The starting design was a nanobody directed at an acyltransferase from Segatella copri.

Target sequence: MNRWLSSKLVRPKLLKLAGIKMGQDIHIGANVTFDTINHKLFEIGSHVTITMNTVLLTHYLKPHEDGNLSWHVGNLKIGNHVFIGANTVIARPVTIGNNVVIAAGSVVTHDIPDNCLVGGCKGNKRV

Starting nanobody: DVQLQASGGGSVQAGGSLRLSCVASQNISSFAAMGWYRQVPGSQRERVALIWGRNIDYAGSVEGRFTISRDNAKNSIYLQMNNLKPEDSAVYYCRAVSVLDYWGQGTQVTVSS

Folding the sequences together gives this model.
């Protein structure tokens, strides 16, 4: 099967059947990991491309000084017209706005507002 | 593999103009973003102008003087630099953001007073 057809037709369809809310025109690259704790915590708009080896997490563990762990679980929302470069980690449940570009190798731990290029927008990490 | 070739640099007197070009080895409509950065020796590369979708962002120091544009038919972006100042002297690099980040070789701009 053509890699383009796999990313546009097969992977988005399988993820939608697994319970991930998706709009139209979705491309999912190879080895993209959606957190398995609850696929219904994901909401993805339209015209979204998530490229290879990207990890999207809806939970994380927070250690306490007494050695106990607490779970933090939340929704991961992605707006419309979003591009996520290869080897990116969305390390916490966050909201990513519309018209966003996330460059390859980024680690996202906070919400990203609309019309932002991670590495080029005010209040984001490096350019 | 994506290759970016920047050109159009040179020497100019303050107040002058230059137009930089960056030609990509593939269709630039497939890139998520493109832009221009510049670097003075001993400093980090700094953002000059970025374009993605309908958004354009300029560094404050160049806003009103520089204009980024895109020509999909020629697989190129441009940087029109007007009213150049000595502090604009640097090596200018083009960047394309896709699955990976790609950088051009750079083109030297020298502005003399």
């Amino acid at each position: 099967m053509n890699r383009w057809l796999s990313s546009k037709l097969v992977r988005p369809k399988l993820l939608k059947l697994a319970g991930i809310k998706m709009g139209q025109d979705i491309h999912i690259g190879a080895n993209v990991t959606f957190d398995t704790i609850n696929h219904k915590l994901f909401e993805i708009g339209s015209h979204v491309t998530i490229t290879m080896n990207t990890v999207l997490l809806t939970h994380y563990l927070k250690p306490h000084e007494d050695g106990n762990l607490s779970w933090h679980v939340g929704n991961l929302k992605i707006g419309n017209h979003v591009f996520i470069g290869a080897n990116t980690v969305i390390a916490r449940p966050v909201t990513i706005g519309n018209n966003v570009v996330i460059a390859a190798g980024s680690v996202v731990t906070h919400d990203i507002p609309d019309n932002c290029l991670v590495g080029g927008c005010k209040g984001n990490k490096r350019v | 593999d994506v290759q970016l070739q920047a050109s159009g640099g040179g020497s100019v007197q303050a107040g002058g103009s230059l137009r930089l070009s960056c030609v990509a080895s593939q269709n630039i409509s497939s890139f998520a973003a493109m832009g221009w950065y510049r670097q003075v020796p001993g400093s980090q590369r700094e953002r000059v102008a970025l374009i993605w979708g309908r958004n354009i962002d300029y560094a404050g120091s160049v806003e009103g003087r520089f204009t980024i544009s895109r020509d999909n038919a020629k697989n190129s972006i441009y940087l029109q630099m007007n009213n150049l100042k000595p502090e604009d002297s640097a090596v200018y690099y083009c960047r394309a953001v896709s699955v990976l980040d790609y950088w051009g070789q750079g083109t030297q701009v020298t502005v003399s007073s």

Residues are numbered sequentially along each chain, without an antibody numbering scheme. All structures and binding outcomes here came from modelling, and none was measured.

The nanobody's Trp52 (CDR2) lay against target Val101, Asn115, Cys116 and Leu117 and hydrogen-bonded to the backbone of target Asn99. Ala32 (CDR1) met the target's strand residues Phe83 and Val101, while Arg47 (framework) and Leu50 (CDR2) touched target Gly120. In CDR3, Val97 rested on target Ala103, and Val99 sat against the target's loop residues Thr51, Met52 and Ala86, sharing a backbone hydrogen bond with Ala86.

Every mutation below was in the nanobody. Each variant was built on, and compared with, the best design so far, called the reference.

## Variant 1

With p.Asn55Tyr in CDR2, predicted affinity rose. Asn55 had only rested against target Asn115, whereas tyrosine contacted and hydrogen-bonded to both target Asn99 and Asn115. Its longer reach and hydroxyl probably suited these loop amides. This variant became the reference.

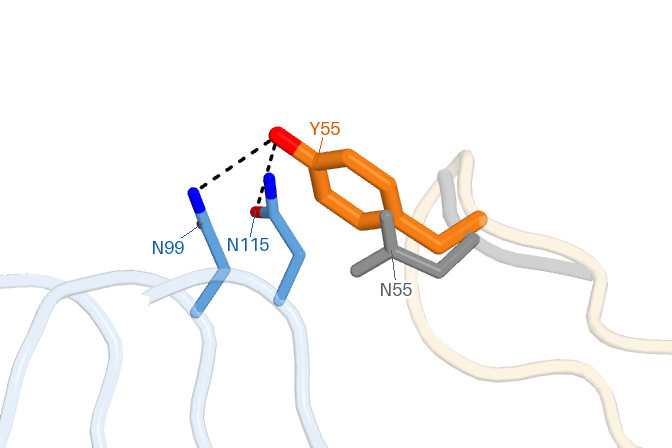
Mutation p.Asn55Tyr beside target Asn99 and Asn115, with the old side chain gray, the new one orange and target residues blue. Each close-up shows one of several predicted models, with close polar atoms joined by dashes; the discussion ignores those that don't recur across predictions.

## Variant 2

Together, p.Trp52Phe and p.Tyr55Phe (CDR2) and p.Arg95Leu (CDR3) were predicted to be severely damaging. The nanobody could no longer be placed reliably. Phenylalanine lacks the polar groups with which Trp52 and Tyr55 had bonded to the target, and Arg95 had grazed target Ala103 and Leu117. Losing the broad indole was a plausible cause, though untested alone.

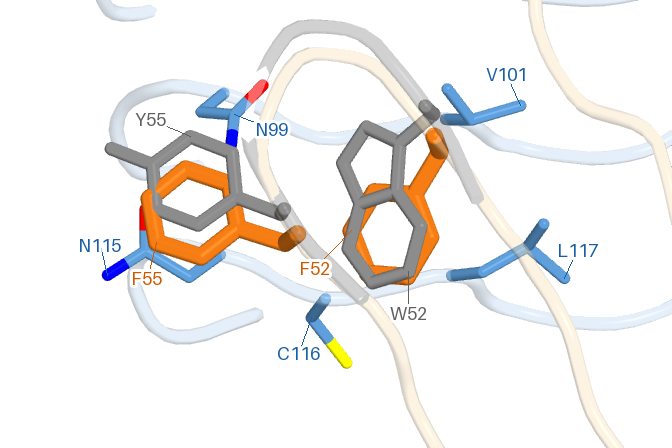
Mutations p.Trp52Phe and p.Tyr55Phe with target Asn99, Val101, Asn115, Cys116 and Leu117.

## Variant 3

A variant carrying p.Ala33Gly (CDR1), p.Ser98Gly and p.Val99Pro (both CDR3) underperformed in silico. Pro99 kept the backbone bond to target Ala86 but no longer nestled against that residue, and Gly33 lost a faint contact with target Val101. Gly98, like serine, skimmed target Phe83 and Gly85. Reduced packing or altered loop flexibility may have been responsible.

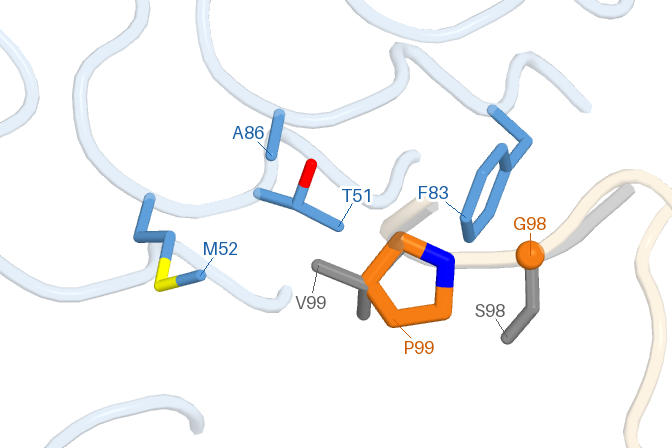
Mutations p.Val99Pro and p.Ser98Gly near target Thr51, Met52, Phe83 and Ala86.

## Variant 4

Predicted affinity fell with p.Ile56Thr (CDR2) and p.Val99Glu (CDR3). Neither residue at position 56 made lasting target contact. Glu99 retained the backbone bond and target Thr51 but traded packing against target Ala86 for Met52. A carboxylate may have been ill suited to this largely nonpolar patch.

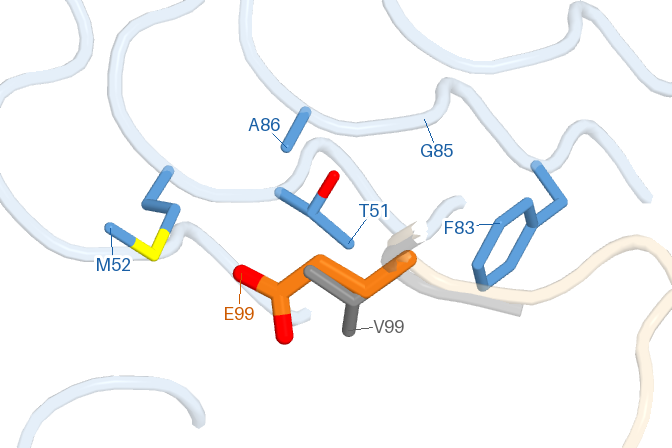
Mutation p.Val99Glu among target Thr51, Met52, Phe83, Gly85 and Ala86.

## Variant 5

The CDR3 mutation p.Leu100Phe was predicted to be tolerated, with little change. Leucine had brushed target Ala86 and Ala104, and phenylalanine settled more firmly on Ala86. The closer contact brought no evident benefit, and Leu100 stayed.

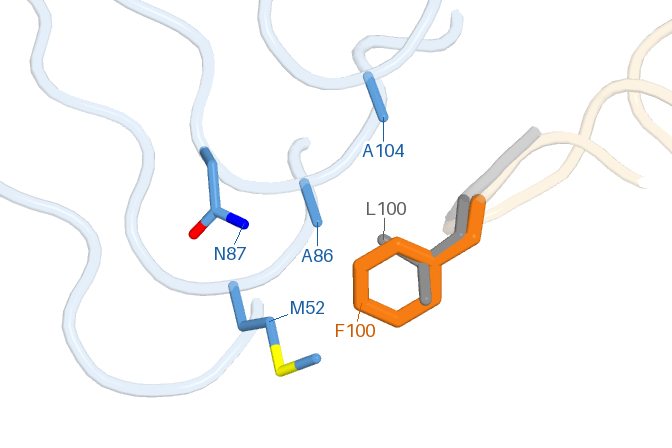
Mutation p.Leu100Phe near target Met52, Ala86, Asn87 and Ala104.

## Variant 6

Pairing p.Leu100Ile with p.Asp101Asn in CDR3 lowered predicted affinity. Position 100 still only grazed target Ala86 and Ala104, as position 101 did target Ala103 and Ala104. These unchanged contacts did not explain the loss.

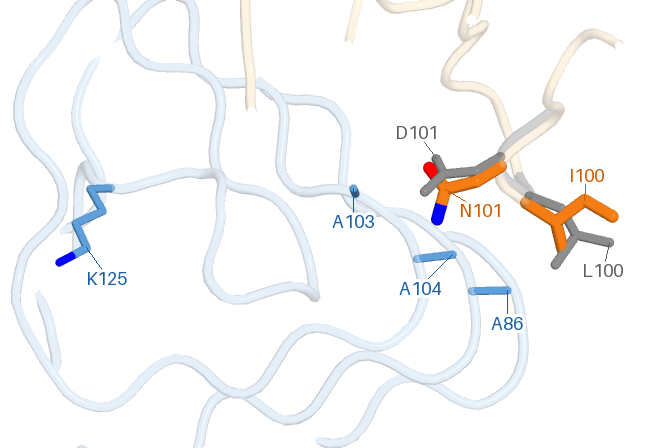
Mutations p.Asp101Asn and p.Leu100Ile near target Ala86, Ala103, Ala104 and Lys125.

## Variant 7

The combination of p.Tyr55Phe (CDR2) and p.Val99Trp (CDR3) underperformed the reference in silico. Phe55 stayed against target Asn99 and Asn115 but, lacking a hydroxyl, bonded to neither. Trp99 kept valine's contacts and added target Met52. The missing bonds or the added bulk could each have contributed.

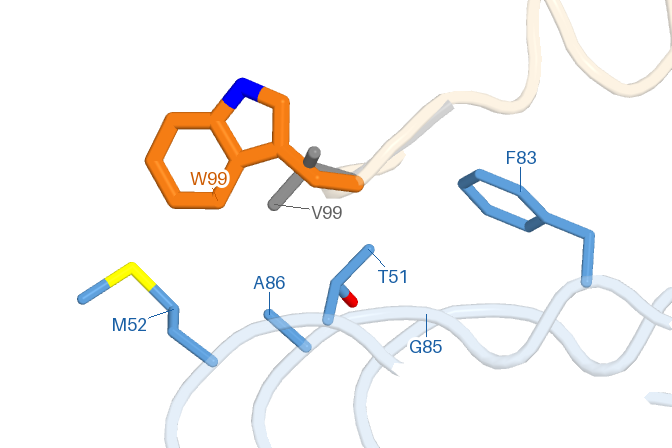
Mutation p.Val99Trp with target Thr51, Met52, Phe83, Gly85 and Ala86.

## Variant 8

Predicted affinity fell steeply with p.Ala32Gly (CDR1) and p.Arg95Tyr (CDR3). No dependable binding arrangement emerged. Glycine removed the methyl that had met target Phe83 and Val101, while tyrosine replaced a flexible, charged side chain near target Ala103 and Leu117. Their effects could not be separated.

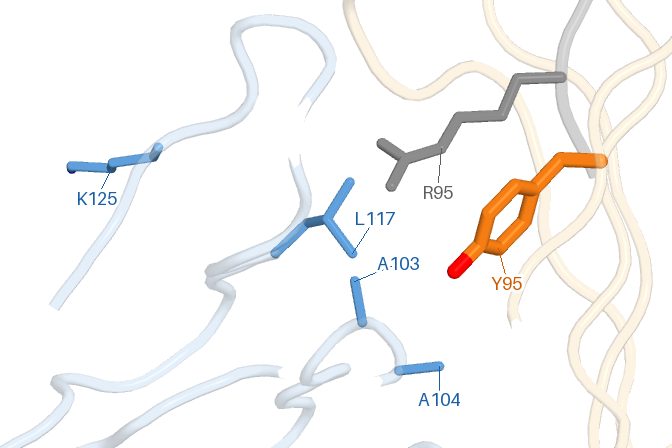
Mutation p.Arg95Tyr near target Ala103, Ala104, Leu117 and Lys125.

## Variant 9

In CDR2, p.Leu50His with p.Tyr55Trp left predicted affinity about level. Histidine rested on target Leu117, as leucine had in the reference. Trp55 covered target Asn99 and Asn115 without tyrosine's hydrogen bonds, suggesting those bonds were replaceable. Neither mutation was kept.

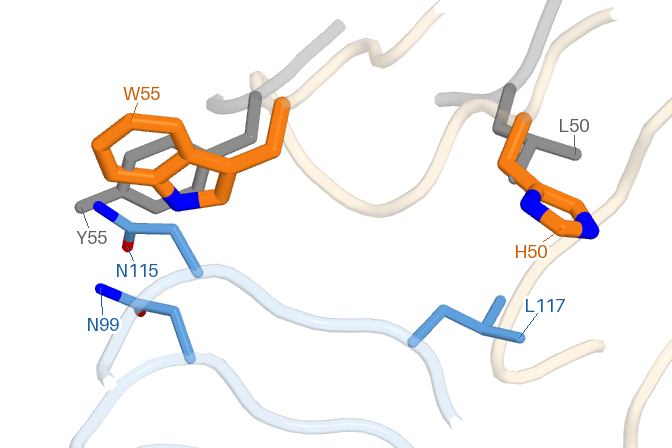
Mutations p.Tyr55Trp and p.Leu50His with target Asn99, Asn115 and Leu117.

## Variant 10

On its own, p.Val97Ile in CDR3 was predicted to be neutral. The nanobody shifted on the target, and the longer side chain held target Ala103 while exchanging Val101 for Leu117. One hydrophobic contact apparently offset the other, and the reference stood.

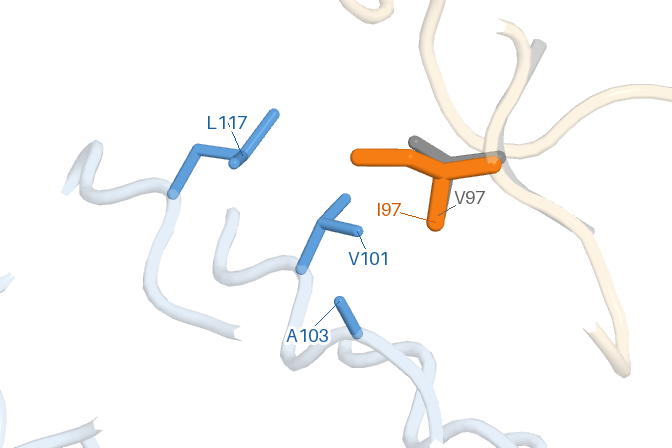
Mutation p.Val97Ile beside target Val101, Ala103 and Leu117.

## Variant 11

Combining p.Tyr55Ile (CDR2) with p.Val99Arg and p.Leu100Met (CDR3) was predicted to be highly damaging. The modelled complex became too uncertain to assign contacts. Isoleucine could not reproduce tyrosine's hydrogen bonds, and arginine put a long, charged chain where valine had fitted against target Thr51 and Ala86. Leu100 had been peripheral, but no single cause was established.

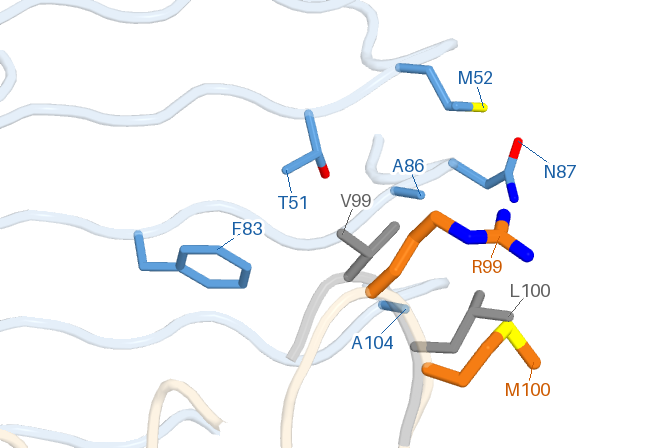
Mutations p.Val99Arg and p.Leu100Met near target Thr51, Met52, Phe83, Ala86, Asn87 and Ala104.

## Variant 12

The single CDR3 mutation p.Ser98Val sent predicted affinity sharply down, leaving no trustworthy placement. Serine had only skimmed target Phe83 and Gly85, so lost contact hardly accounted for this. Its small, polar side chain may have supported the loop's shape in a way branched valine could not.

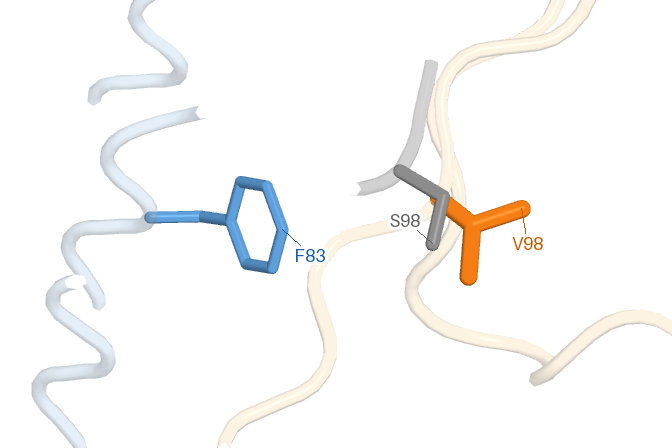
Mutation p.Ser98Val near target Phe83, with the variant overlaid on the reference's pose.

## Variant 13

With p.Tyr55Ala (CDR2) and p.Val97Phe (CDR3), the design outperformed the reference in silico. Ala55 gave up the hydrogen bonds and scarcely reached target Asn99 and Asn115, while the nanobody's Trp52 gained packing against Asn99. Phe97 lay on target Ala103 and Leu117 instead of Val101 and Ala103. Its ring may have covered this hydrophobic surface better than valine or isoleucine, although neither mutation was isolated. Both entered the new reference.

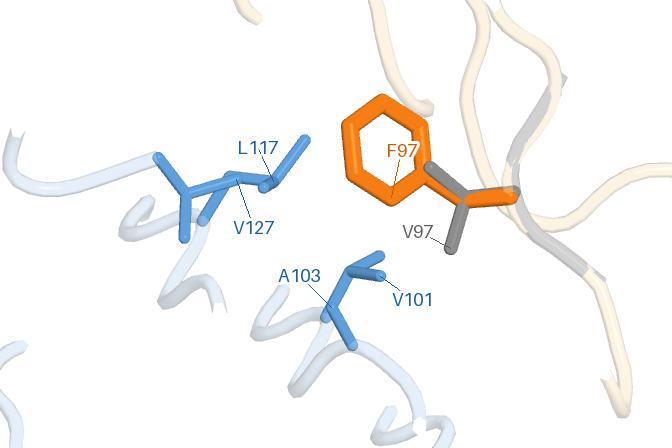
Mutation p.Val97Phe with target Val101, Ala103, Leu117 and Val127.

## Variant 14

A large drop in predicted affinity followed p.Arg54Gly (CDR2), p.Arg95Gly and p.Asp101Glu (both CDR3). The nanobody's position became uncertain. The original residues had made only glancing contacts: Arg54 with target Asn99, Arg95 with target Ala103, and Asp101 with target Ala103 and Ala104. Every variant altering Arg95 had now fared this way, hinting at a structural role, but each carried other mutations.

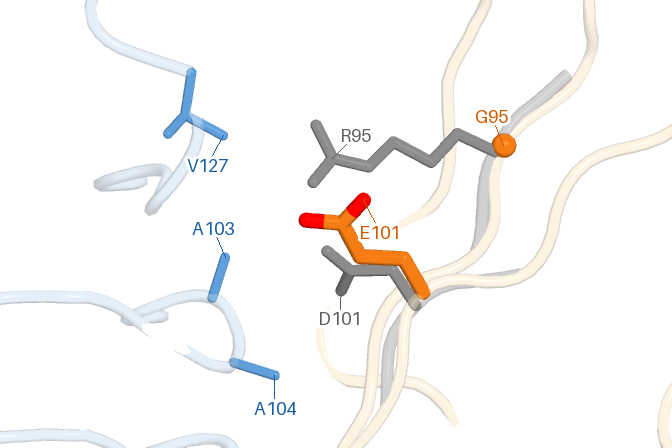
Mutations p.Asp101Glu and p.Arg95Gly near target Ala103, Ala104 and Val127, with the variant overlaid on the reference's pose.

## Variant 15

The set p.Ala32Gly (CDR1), p.Leu50Val and p.Ala55Thr (both CDR2) was predicted to be advantageous. Threonine's hydroxyl restored a hydrogen bond to target Asn99. Gly32 eased away from target Phe83 and Val101, and Val50 from target Leu117. The new bond may have helped, as may a closer fit allowed by smaller residues. Gly32 was evidently acceptable here, casting more suspicion on p.Arg95Tyr in variant 8. All three mutations were carried forward.

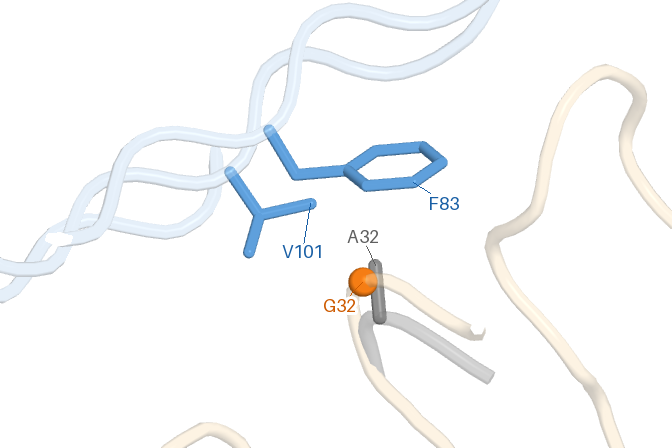
Mutation p.Ala32Gly beside target Phe83 and Val101.

## Variant 16

Introducing p.Ala33Phe in CDR1 cut predicted affinity heavily. In the reference, alanine's methyl sat directly against target Val101, whereas the variant yielded no credible complex. There was probably no room for a ring.

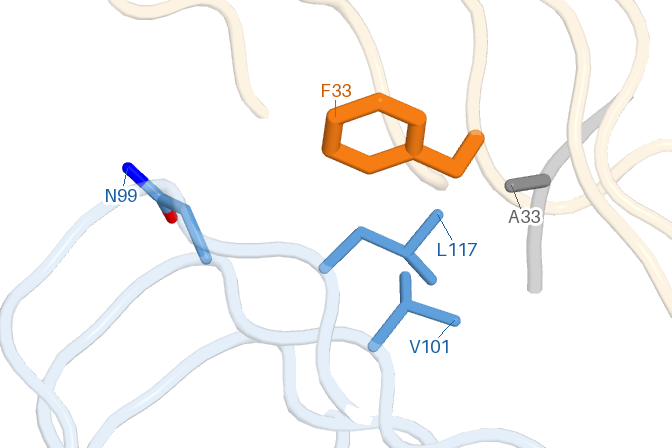
Mutation p.Ala33Phe near target Asn99, Val101 and Leu117.

## Variant 17

Tested alone, p.Ser98Gly in CDR3 greatly underperformed in silico. Glycine grazed target Phe83 and Gly85 just as serine had. Elsewhere, the nanobody's Phe97 lost target Val127, while Val50 gained firmer contact with target Leu117. As with valine at position 98, the result suggested that serine helped hold CDR3 in shape.

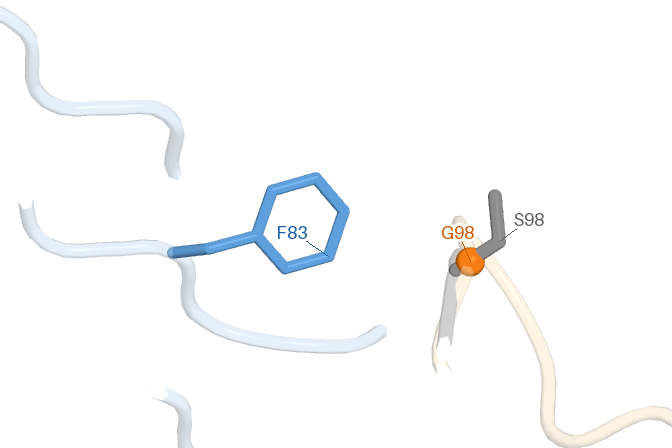
Mutation p.Ser98Gly near target Phe83.

## Overall result

Variant 15 was the best design, far outperforming the start in silico with a confidently modelled interface. Relative to the start, it carried p.Ala32Gly, p.Leu50Val, p.Asn55Thr and p.Val97Phe.

Final nanobody: DVQLQASGGGSVQAGGSLRLSCVASQNISSFGAMGWYRQVPGSQRERVAVIWGRTIDYAGSVEGRFTISRDNAKNSIYLQMNNLKPEDSAVYYCRAFSVLDYWGQGTQVTVSS

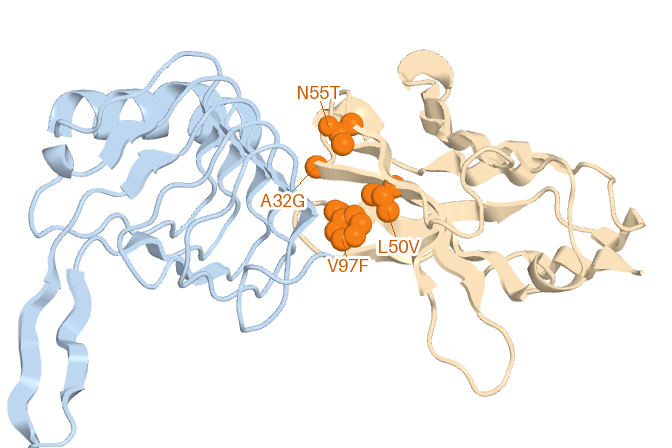
The final complex, with the target pale blue, the nanobody pale orange and side chains differing from the start as orange spheres.

The predictions favored hydrophobic cover over the target's strands and neighboring loops, with hydrogen bonds at the edges. The nanobody's Trp52 spanned target Asn99, Val101, Asn115, Cys116 and Leu117 and bonded to the Asn99 backbone. Aromatic Phe97 covered target Ala103, Leu117 and Val127, and small Ala33 fitted against target Val101. Compact, nonpolar Val99 met target Thr51 and Met52 while its backbone bonded to target Ala86. Position 55 was more permissive: tyrosine or threonine could hydrogen-bond to target Asn99, but alanine also appeared in an improved variant.

The clearest things to avoid were bulk at nanobody position 33 and replacing Ser98 with valine or glycine, despite its slight target contact. The predictions also favored keeping Trp52 and Arg95 and avoiding charge, proline or a large ring at position 99, although that evidence came only from combined mutations.